Client: The target is sodium/calcium exchanger regulatory protein 1-like, from Pollicipes pollicipes.

Target sequence: MLYPSSEERSAWQVRSPLIGCGAHLRAGGGPLASLKRPSSTKHRLLRHPAAKMVKYDGDYKLVSSENFDEYMKAVGVGMVTRKAANALTPVVTVTVNGQHWSMKQVSSFKTSEQEFDLGVERDITTPDGRKVKSIVTKNGDTLTEKQTGDGKESTLVREFSDEGIKAVVSCNGVVCTRVYKRQ

Starting minibinder: SLEEEVGEFAEELAEELKKEGKTLDKEGIKLPIYYDDDDDEIPVAEVSAEYNEEEDFFIGKAKILSDDLSEEEKEKIFEIAKDLIQLFNFDF

Computed backbone of the complex, before any changes:
Amino acid sequence: MLYPSSEERSAWQVRSPLIGCGAHLRAGGGPLASLKRPSSTKHRLLRHPAAKMVKYDGDYKLVSSENFDEYMKAVGVGMVTRKAANALTPVVTVTVNGQHWSMKQVSSFKTSEQEFDLGVERDITTPDGRKVKSIVTKNGDTLTEKQTGDGKESTLVREFSDEGIKAVVSCNGVVCTRVYKRQ
Amino acid sequence: SLEEEVGEFAEELAEELKKEGKTLDKEGIKLPIYYDDDDDEIPVAEVSAEYNEEEDFFIGKAKILSDDLSEEEKEKIFEIAKDLIQLFNFDF
């Protein structure tokens, strides 16, 4: 009598939102005292010969997270998952080989890894089993990842600097900012 | 209530993650669901997240064990199963 009539449903087809635990980074520009496009003044600064090159390879630890709970709510993440996600301060290890990027994320909860080639669209399977298209492009020191599926679009912008990664994720008008510091 | 039980589970999980650096293993989890105070020994449903080796990710399941649950109650239980699969498959 322990098993009366039962109904069983597999939930592995449930939609899972794009959840960038390595959320987007937006460039924090300096003061906007002037909005003109003075090409001549920019050319005068070209006499600085040292090229500053950001090294992307390294370990980056999450040090701040703004609006992450609201972002997860808006994209449909349940309370259990949000509580777990809000408790974590993962470390992201970035490895770059030409156009090939690897991001390994380690937290007390689990380890995950993603790899991609810049400019190459790929089909990926979200944790809930949905197939989406993902492409990562680079402009300067900023990576932009776009994921599209089911008529929705999510954007993950990662700005790299000598100090770390500023990551900004957005979907449906909800924006989350997560900042990682280089270790 | 069901939402309260899920909330308590989430809080306990979050505290454990902060405290000891635990990681989820492939055994997953099972959460029995009971009626309010009536019978603590016989669950009316079971919600679980179980690792599927073929797909290499966790599958949420809900088993309805009682014939007395309304369709609305069953759907709430299935929502709990969805949340569990997000938890185990989610990249934080």

Consultant: Every structure and outcome here is a computed prediction, untested by experiment.

Client: The first trial changes binder Leu87 to His. Does it gain or lose affinity?

Consultant: It loses predicted affinity. Position 87 is in the binder's second helix, but neither version has a reliable placement on the target, so contacts cannot say why. The starting design remains the template, the best design so far.

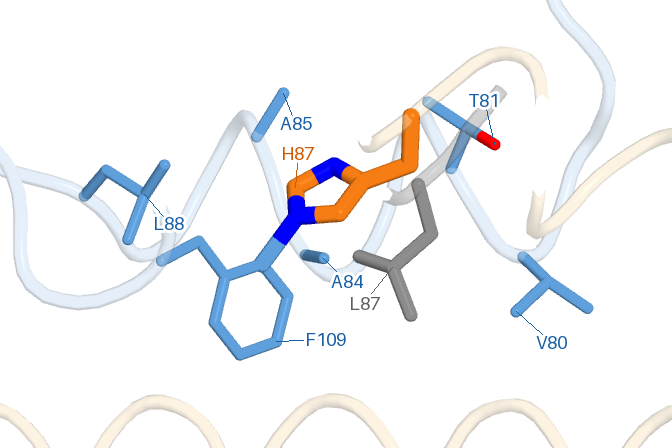
Leu87 to His, with the old side chain gray, the new one orange, and target residues including Val80, Thr81 and Ala84 blue. Each close-up shows one of several predicted models, with close polar atoms joined by dashes; the description keeps to bonds found in a majority of the models.

Client: Is Glu11 to Lys, with Gly21 to Asn and Gln86 to Lys, an upgrade or a downgrade?

Consultant: A predicted downgrade. The first and second helices become more positive and a loop loses a flexible glycine, but the binding geometry is too uncertain to assign blame.

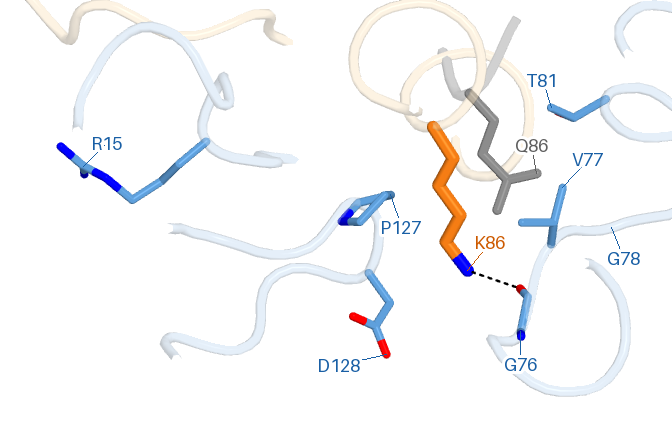
Gln86 to Lys, with target Val77, Thr81, Pro127 and Asp128.

Client: Would Gly7 to Phe with Lys18 to Leu make a stronger or weaker candidate?

Consultant: Neither; it seems equivalent in the predictions. Both add hydrophobic surface to the first helix without settling where the binder sits. The template stays.

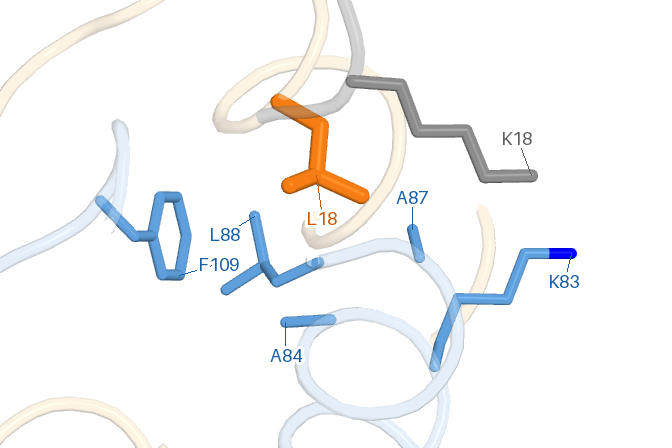
Lys18 to Leu near target Leu88 and Phe109, with the old binder laid onto the new pose.

Client: How do Asp91 to Tyr and Phe92 to Val affect the favourability of binding?

Consultant: It is predicted to go down. The binder's tail loses a charge and trades one aromatic ring for another, with no dependable contacts to interpret.

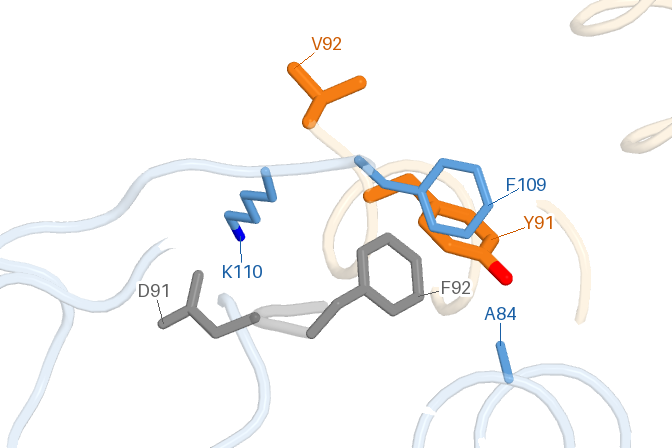
Asp91 to Tyr and Phe92 to Val, overlaid near target Ala84, Phe109 and Lys110.

Client: Does it bind better with Phe57 to His and Phe92 to Lys?

Consultant: No, worse, as modelled. Hydrophobic rings in the third strand and tail give way to polar groups. That might remove useful packing surface, but the placement remains unresolved.

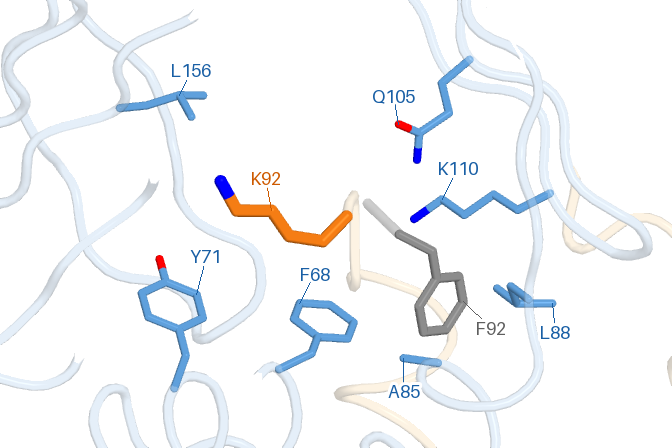
Phe92 to Lys, with target Ala85, Leu88, Gln105 and Lys110.

Client: In which direction does Gly7 to Ile push binding?

Consultant: Downward, in the prediction. The first helix acquires a branched side chain, but there is no trustworthy interface to explain the loss.

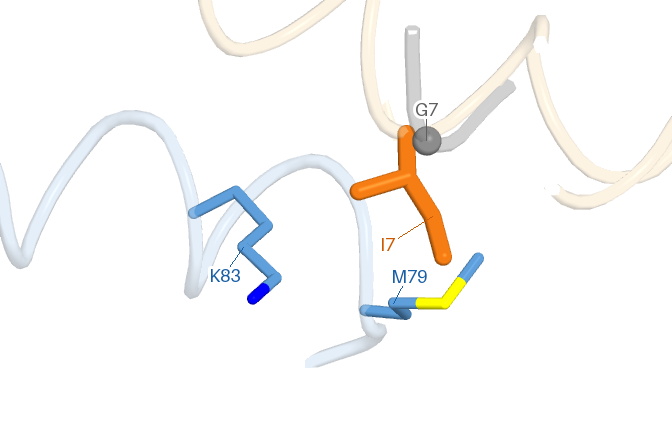
Gly7 to Ile, with target Met79 and Lys83.

Client: Tell me whether Leu87 to Tyr gains or loses affinity.

Consultant: It loses computed affinity, again with uncertain geometry. Both histidine and tyrosine fare worse than leucine, suggesting that rings bearing polar atoms suit this position poorly.

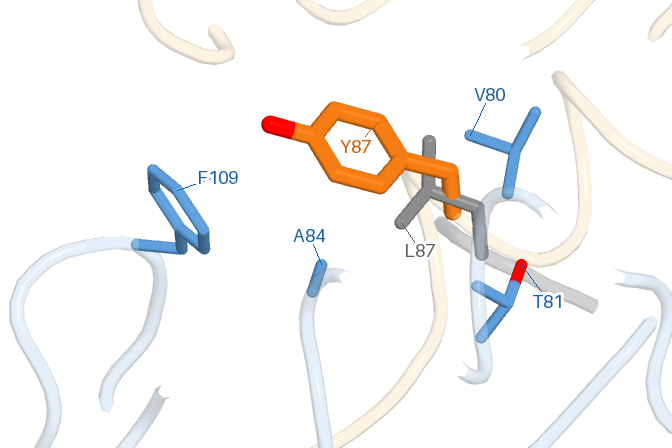
Leu87 to Tyr, with target Val80, Thr81, Ala84 and Phe109.

Client: Is Lys18 to Leu with Gly21 to Asn an upgrade or a downgrade?

Consultant: A predicted upgrade, and the new template. The binder now has a credible placement. Its Leu18 lies against target Leu88 and Phe109, nonpolar partners that plausibly prefer leucine to lysine, while its Asn21 only grazes target Ser108. Each substitution appears in an earlier trial that brings no gain, so the accompanying changes seem to matter.

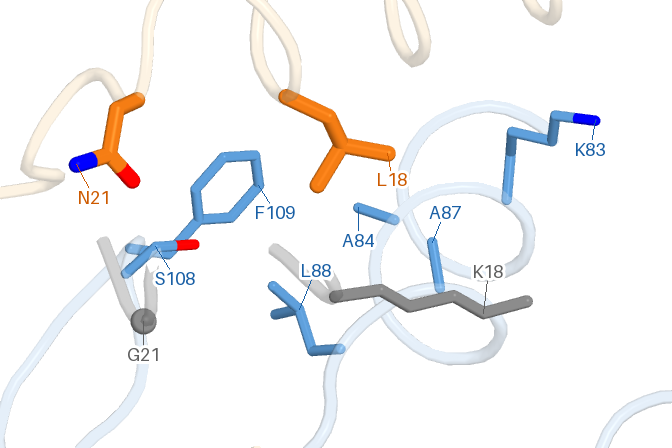
Lys18 to Leu and Gly21 to Asn, overlaid near target Leu88, Ser108 and Phe109.

Client: Would Gln86 to Met with Phe90 to Trp be stronger or weaker?

Consultant: Stronger, the predictions suggest, and both carry forward. Binder Met86 gives up glutamine's hydrogen bonds to the backbone of target Gly76 and Gly78 and its contact with Val14, but keeps Val77 and reaches Thr81, Pro127 and Asp128. In the tail, Trp90 retains contact with target Val77 and Thr81 and adds Met72 and Pro127. Broader packing may outweigh the lost bonds, though neither substitution is tested alone.

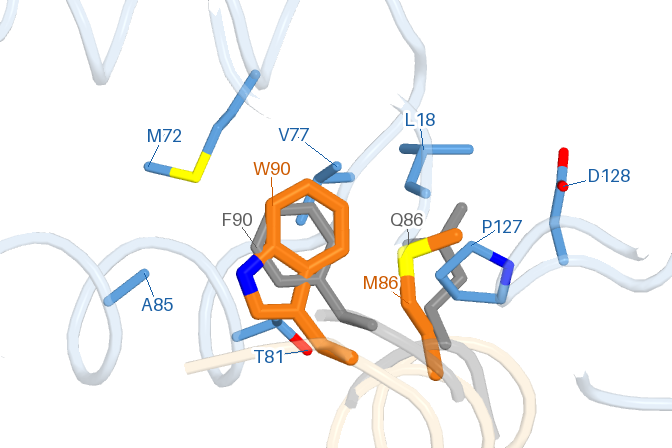
Gln86 to Met and Phe90 to Trp, with target Met72, Val77, Thr81 and Pro127.

Client: How is favourability affected by Ala14 to Leu, Ile85 to Ser and Asp91 to Asn?

Consultant: Computed favourability goes up, and all three join the template. In the first helix, Leu14 extends beyond target Lys83 to Ala84 and Phe109, although binder Leu18 loses target Ala87 and Leu88. Ser85, in the second helix, drops a marginal contact with target Ala11. Neutral Asn91 trades hydrogen bonds with target Gln105 and Ser112 for one with Gln114, and rests against Ser112 and Gln114. The credit cannot be divided.

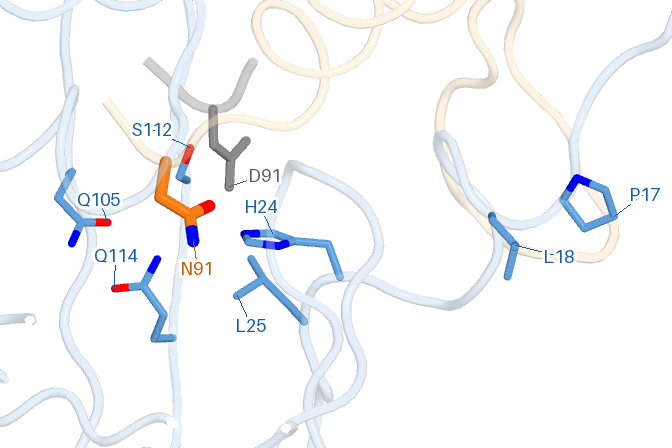
Asp91 to Asn, with target Gln105, Ser112 and Gln114.

Client: Does it bind better with Leu14 to Val?

Consultant: Yes, better by prediction, so valine is kept. It still meets target Lys83 and Ala84 but no longer reaches Phe109. A smaller side chain may fit more comfortably against the target helix; the lost contact alone does not explain the gain.

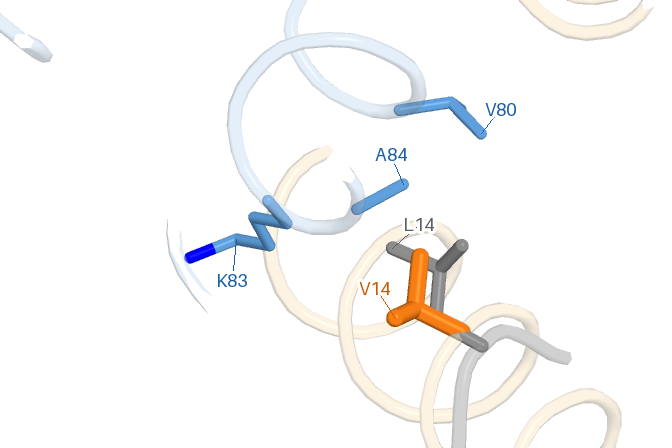
Leu14 to Val, overlaid near target Val80, Lys83 and Ala84.

Client: Which way do Leu17 to Met, Trp90 to Leu and Asn91 to Ser push binding?

Consultant: Downward, as computed, so the template stands. In the first helix, Met17 meets target Phe109 just as leucine does. Binder Leu90 keeps target Pro127 but loses Ser16, Met72, Val77 and Thr81, and binder Ser91 lacks the hydrogen bond Asn91 makes to target Ser112 in this template. Shrinking the tail's side chains is the likelier cause.

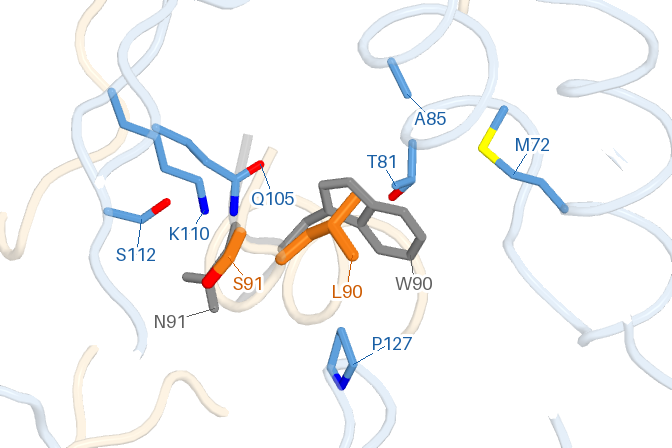
Trp90 to Leu and Asn91 to Ser, with target Met72, Thr81, Ser112 and Pro127.

Client: Does Val6 to Ala with Thr23 to Asn gain or lose affinity?

Consultant: It is expected to lose affinity. Before and after, position 6 in the first helix only brushes target Met79, and loop position 23 only brushes target Phe109. Elsewhere, binder Asn89 stops packing against target Pro127, but the local contacts offer little explanation.

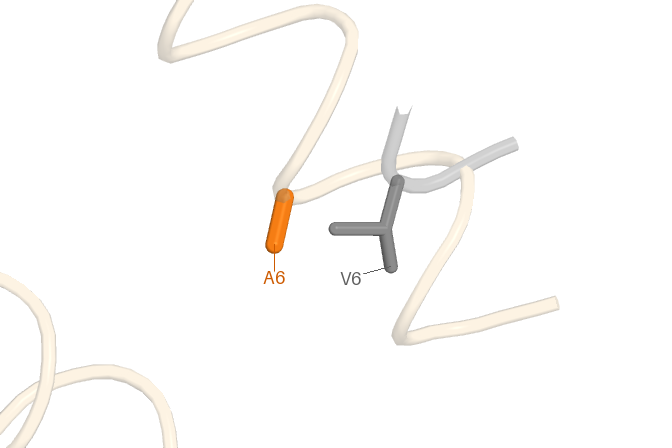
Val6 to Ala, with no target residue close enough to draw.

Client: Are Glu11 to Leu, Lys22 to Val and Leu24 to Met an upgrade or a downgrade?

Consultant: A modelled downgrade, and the binder shifts position. Its Leu11 scarcely reaches target Lys83, where glutamate offers packing and a complementary charge. In the binder's loop, position 22 stays peripheral, while Met24 preserves the backbone hydrogen bond with target Phe109 and adds contact with Lys110. Losing the acid may matter, though the shift clouds that reading.

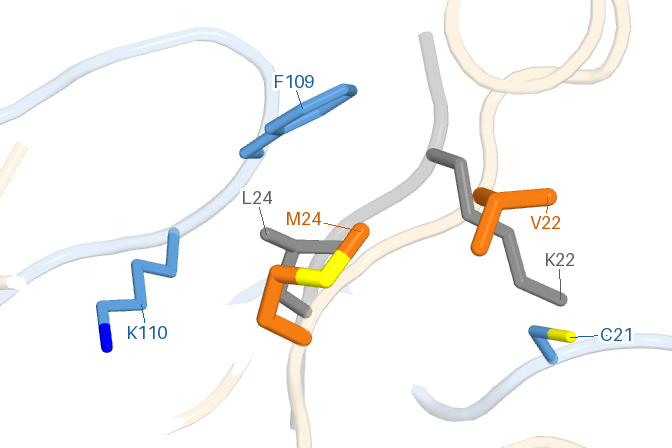
Leu24 to Met and Lys22 to Val, overlaid near target Cys21, Phe109 and Lys110.

Client: Would Gly7 to Phe, Ile77 to Trp and Leu87 to Met make a stronger or weaker candidate?

Consultant: Stronger, it seems from the prediction, and this becomes the template. Binder Phe7 lies against target Met79, which glycine hardly reaches. Binder Met87 keeps its backbone hydrogen bond to target Thr81 and adds packing with Val80, Thr81 and Ala84, perhaps because a flexible, nonpolar chain can follow that helix's surface. Trp77, in the second helix, makes no lasting target contact. No single substitution can claim the gain.

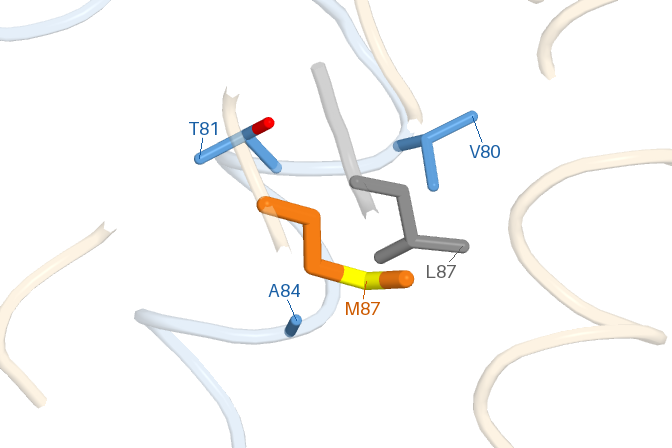
Leu87 to Met, with target Val80, Thr81 and Ala84.

Client: What happens to favourability with Asp83 to Glu and Met87 to Leu?

Consultant: It falls sharply in the prediction. Binder Asp83, in the second helix, hydrogen bonds to the backbone of target Met79, Val80 and Thr81, apparently capping the start of that helix. The longer glutamate loses every bond to Thr81. Binder Leu87 also gives up packing with target Thr81 and Ala84. Since earlier templates tolerate Leu87, I suspect the glutamate, but the effects are not separated.

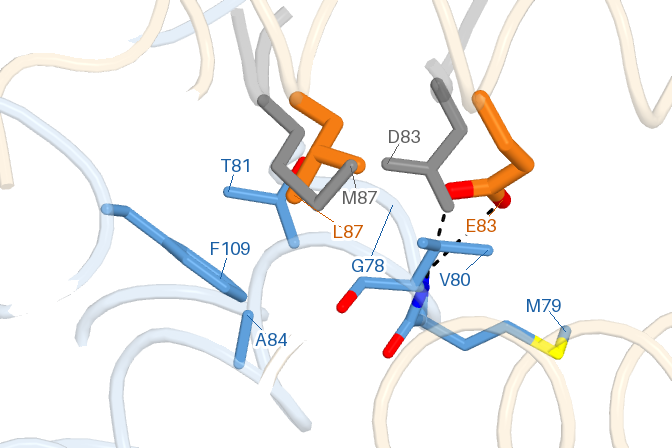
Asp83 to Glu and Met87 to Leu, with target Met79, Val80, Thr81 and Ala84.

Client: Does it bind better with Leu24 to Ala, Glu55 to Gln and Glu79 to Arg?

Consultant: No, predicted binding is far worse. Binder Ala24 keeps its backbone bond and packing with target Phe109. Gln55, in a binder loop, loses contact with target Trp12, and Arg79, in the second helix, loses a faint touch on target Val14. Reduced bulk and a more positive charge might contribute, but these contacts do not explain so large a drop.

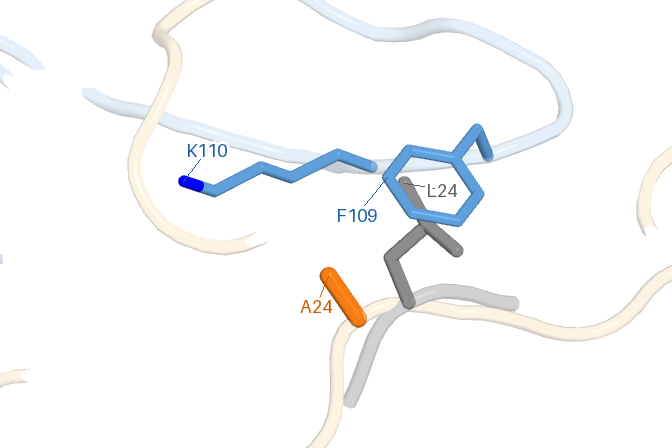
Leu24 to Ala, with target Phe109 and Lys110.

Client: Which design is best overall?

Consultant: The template that adds Phe7, Trp77 and Met87, also carrying Val14, Leu18, Asn21, Ser85, Met86, Trp90 and Asn91. Its predicted binding is far better than the start's, with a confidently modelled interface.

Final sequence: SLEEEVFEFAEELVEELLKENKTLDKEGIKLPIYYDDDDDEIPVAEVSAEYNEEEDFFIGKAKILSDDLSEEEKEKWFEIAKDLSMMFNWNF

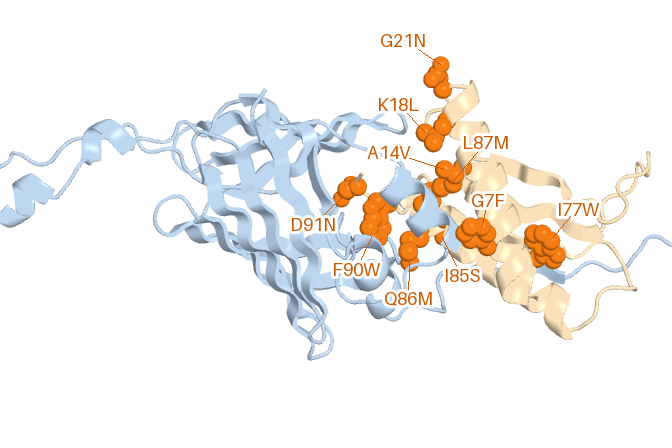
The final complex, with the target pale blue, the binder pale orange and side chains differing from the start as orange spheres.

Client: What does this target want from a binder?

Consultant: The predictions favour nonpolar packing around the target helix from Met79 to Ala84, supplied by binder Phe7, a compact Val14 and a flexible Met87. Acids complement it: a short Asp83 bonds to that helix's backbone, and Glu11 forms a salt bridge with target Lys83.

They also favour large hydrophobic side chains at binder positions 86 and 90, covering target Val77, Thr81 and Pro127. Binder Leu17, Leu18, Leu24 and Phe92 gather around target Phe109, while binder Phe57 meets target Trp12 and Pro127. Among polar contacts, binder Asn91 bonds to target Ser112 and Gln114, and binder Lys74 and Glu75, never varied, pair with target Glu7 and Arg9.

The predictions argue against histidine or tyrosine at binder position 87, and prefer valine to leucine at 14. More tentatively, because these substitutions come in groups, they discourage lengthening Asp83, shrinking Trp90 or Leu24, replacing Phe57 or Phe92, and removing the binder's acids at 11, 55 and 79.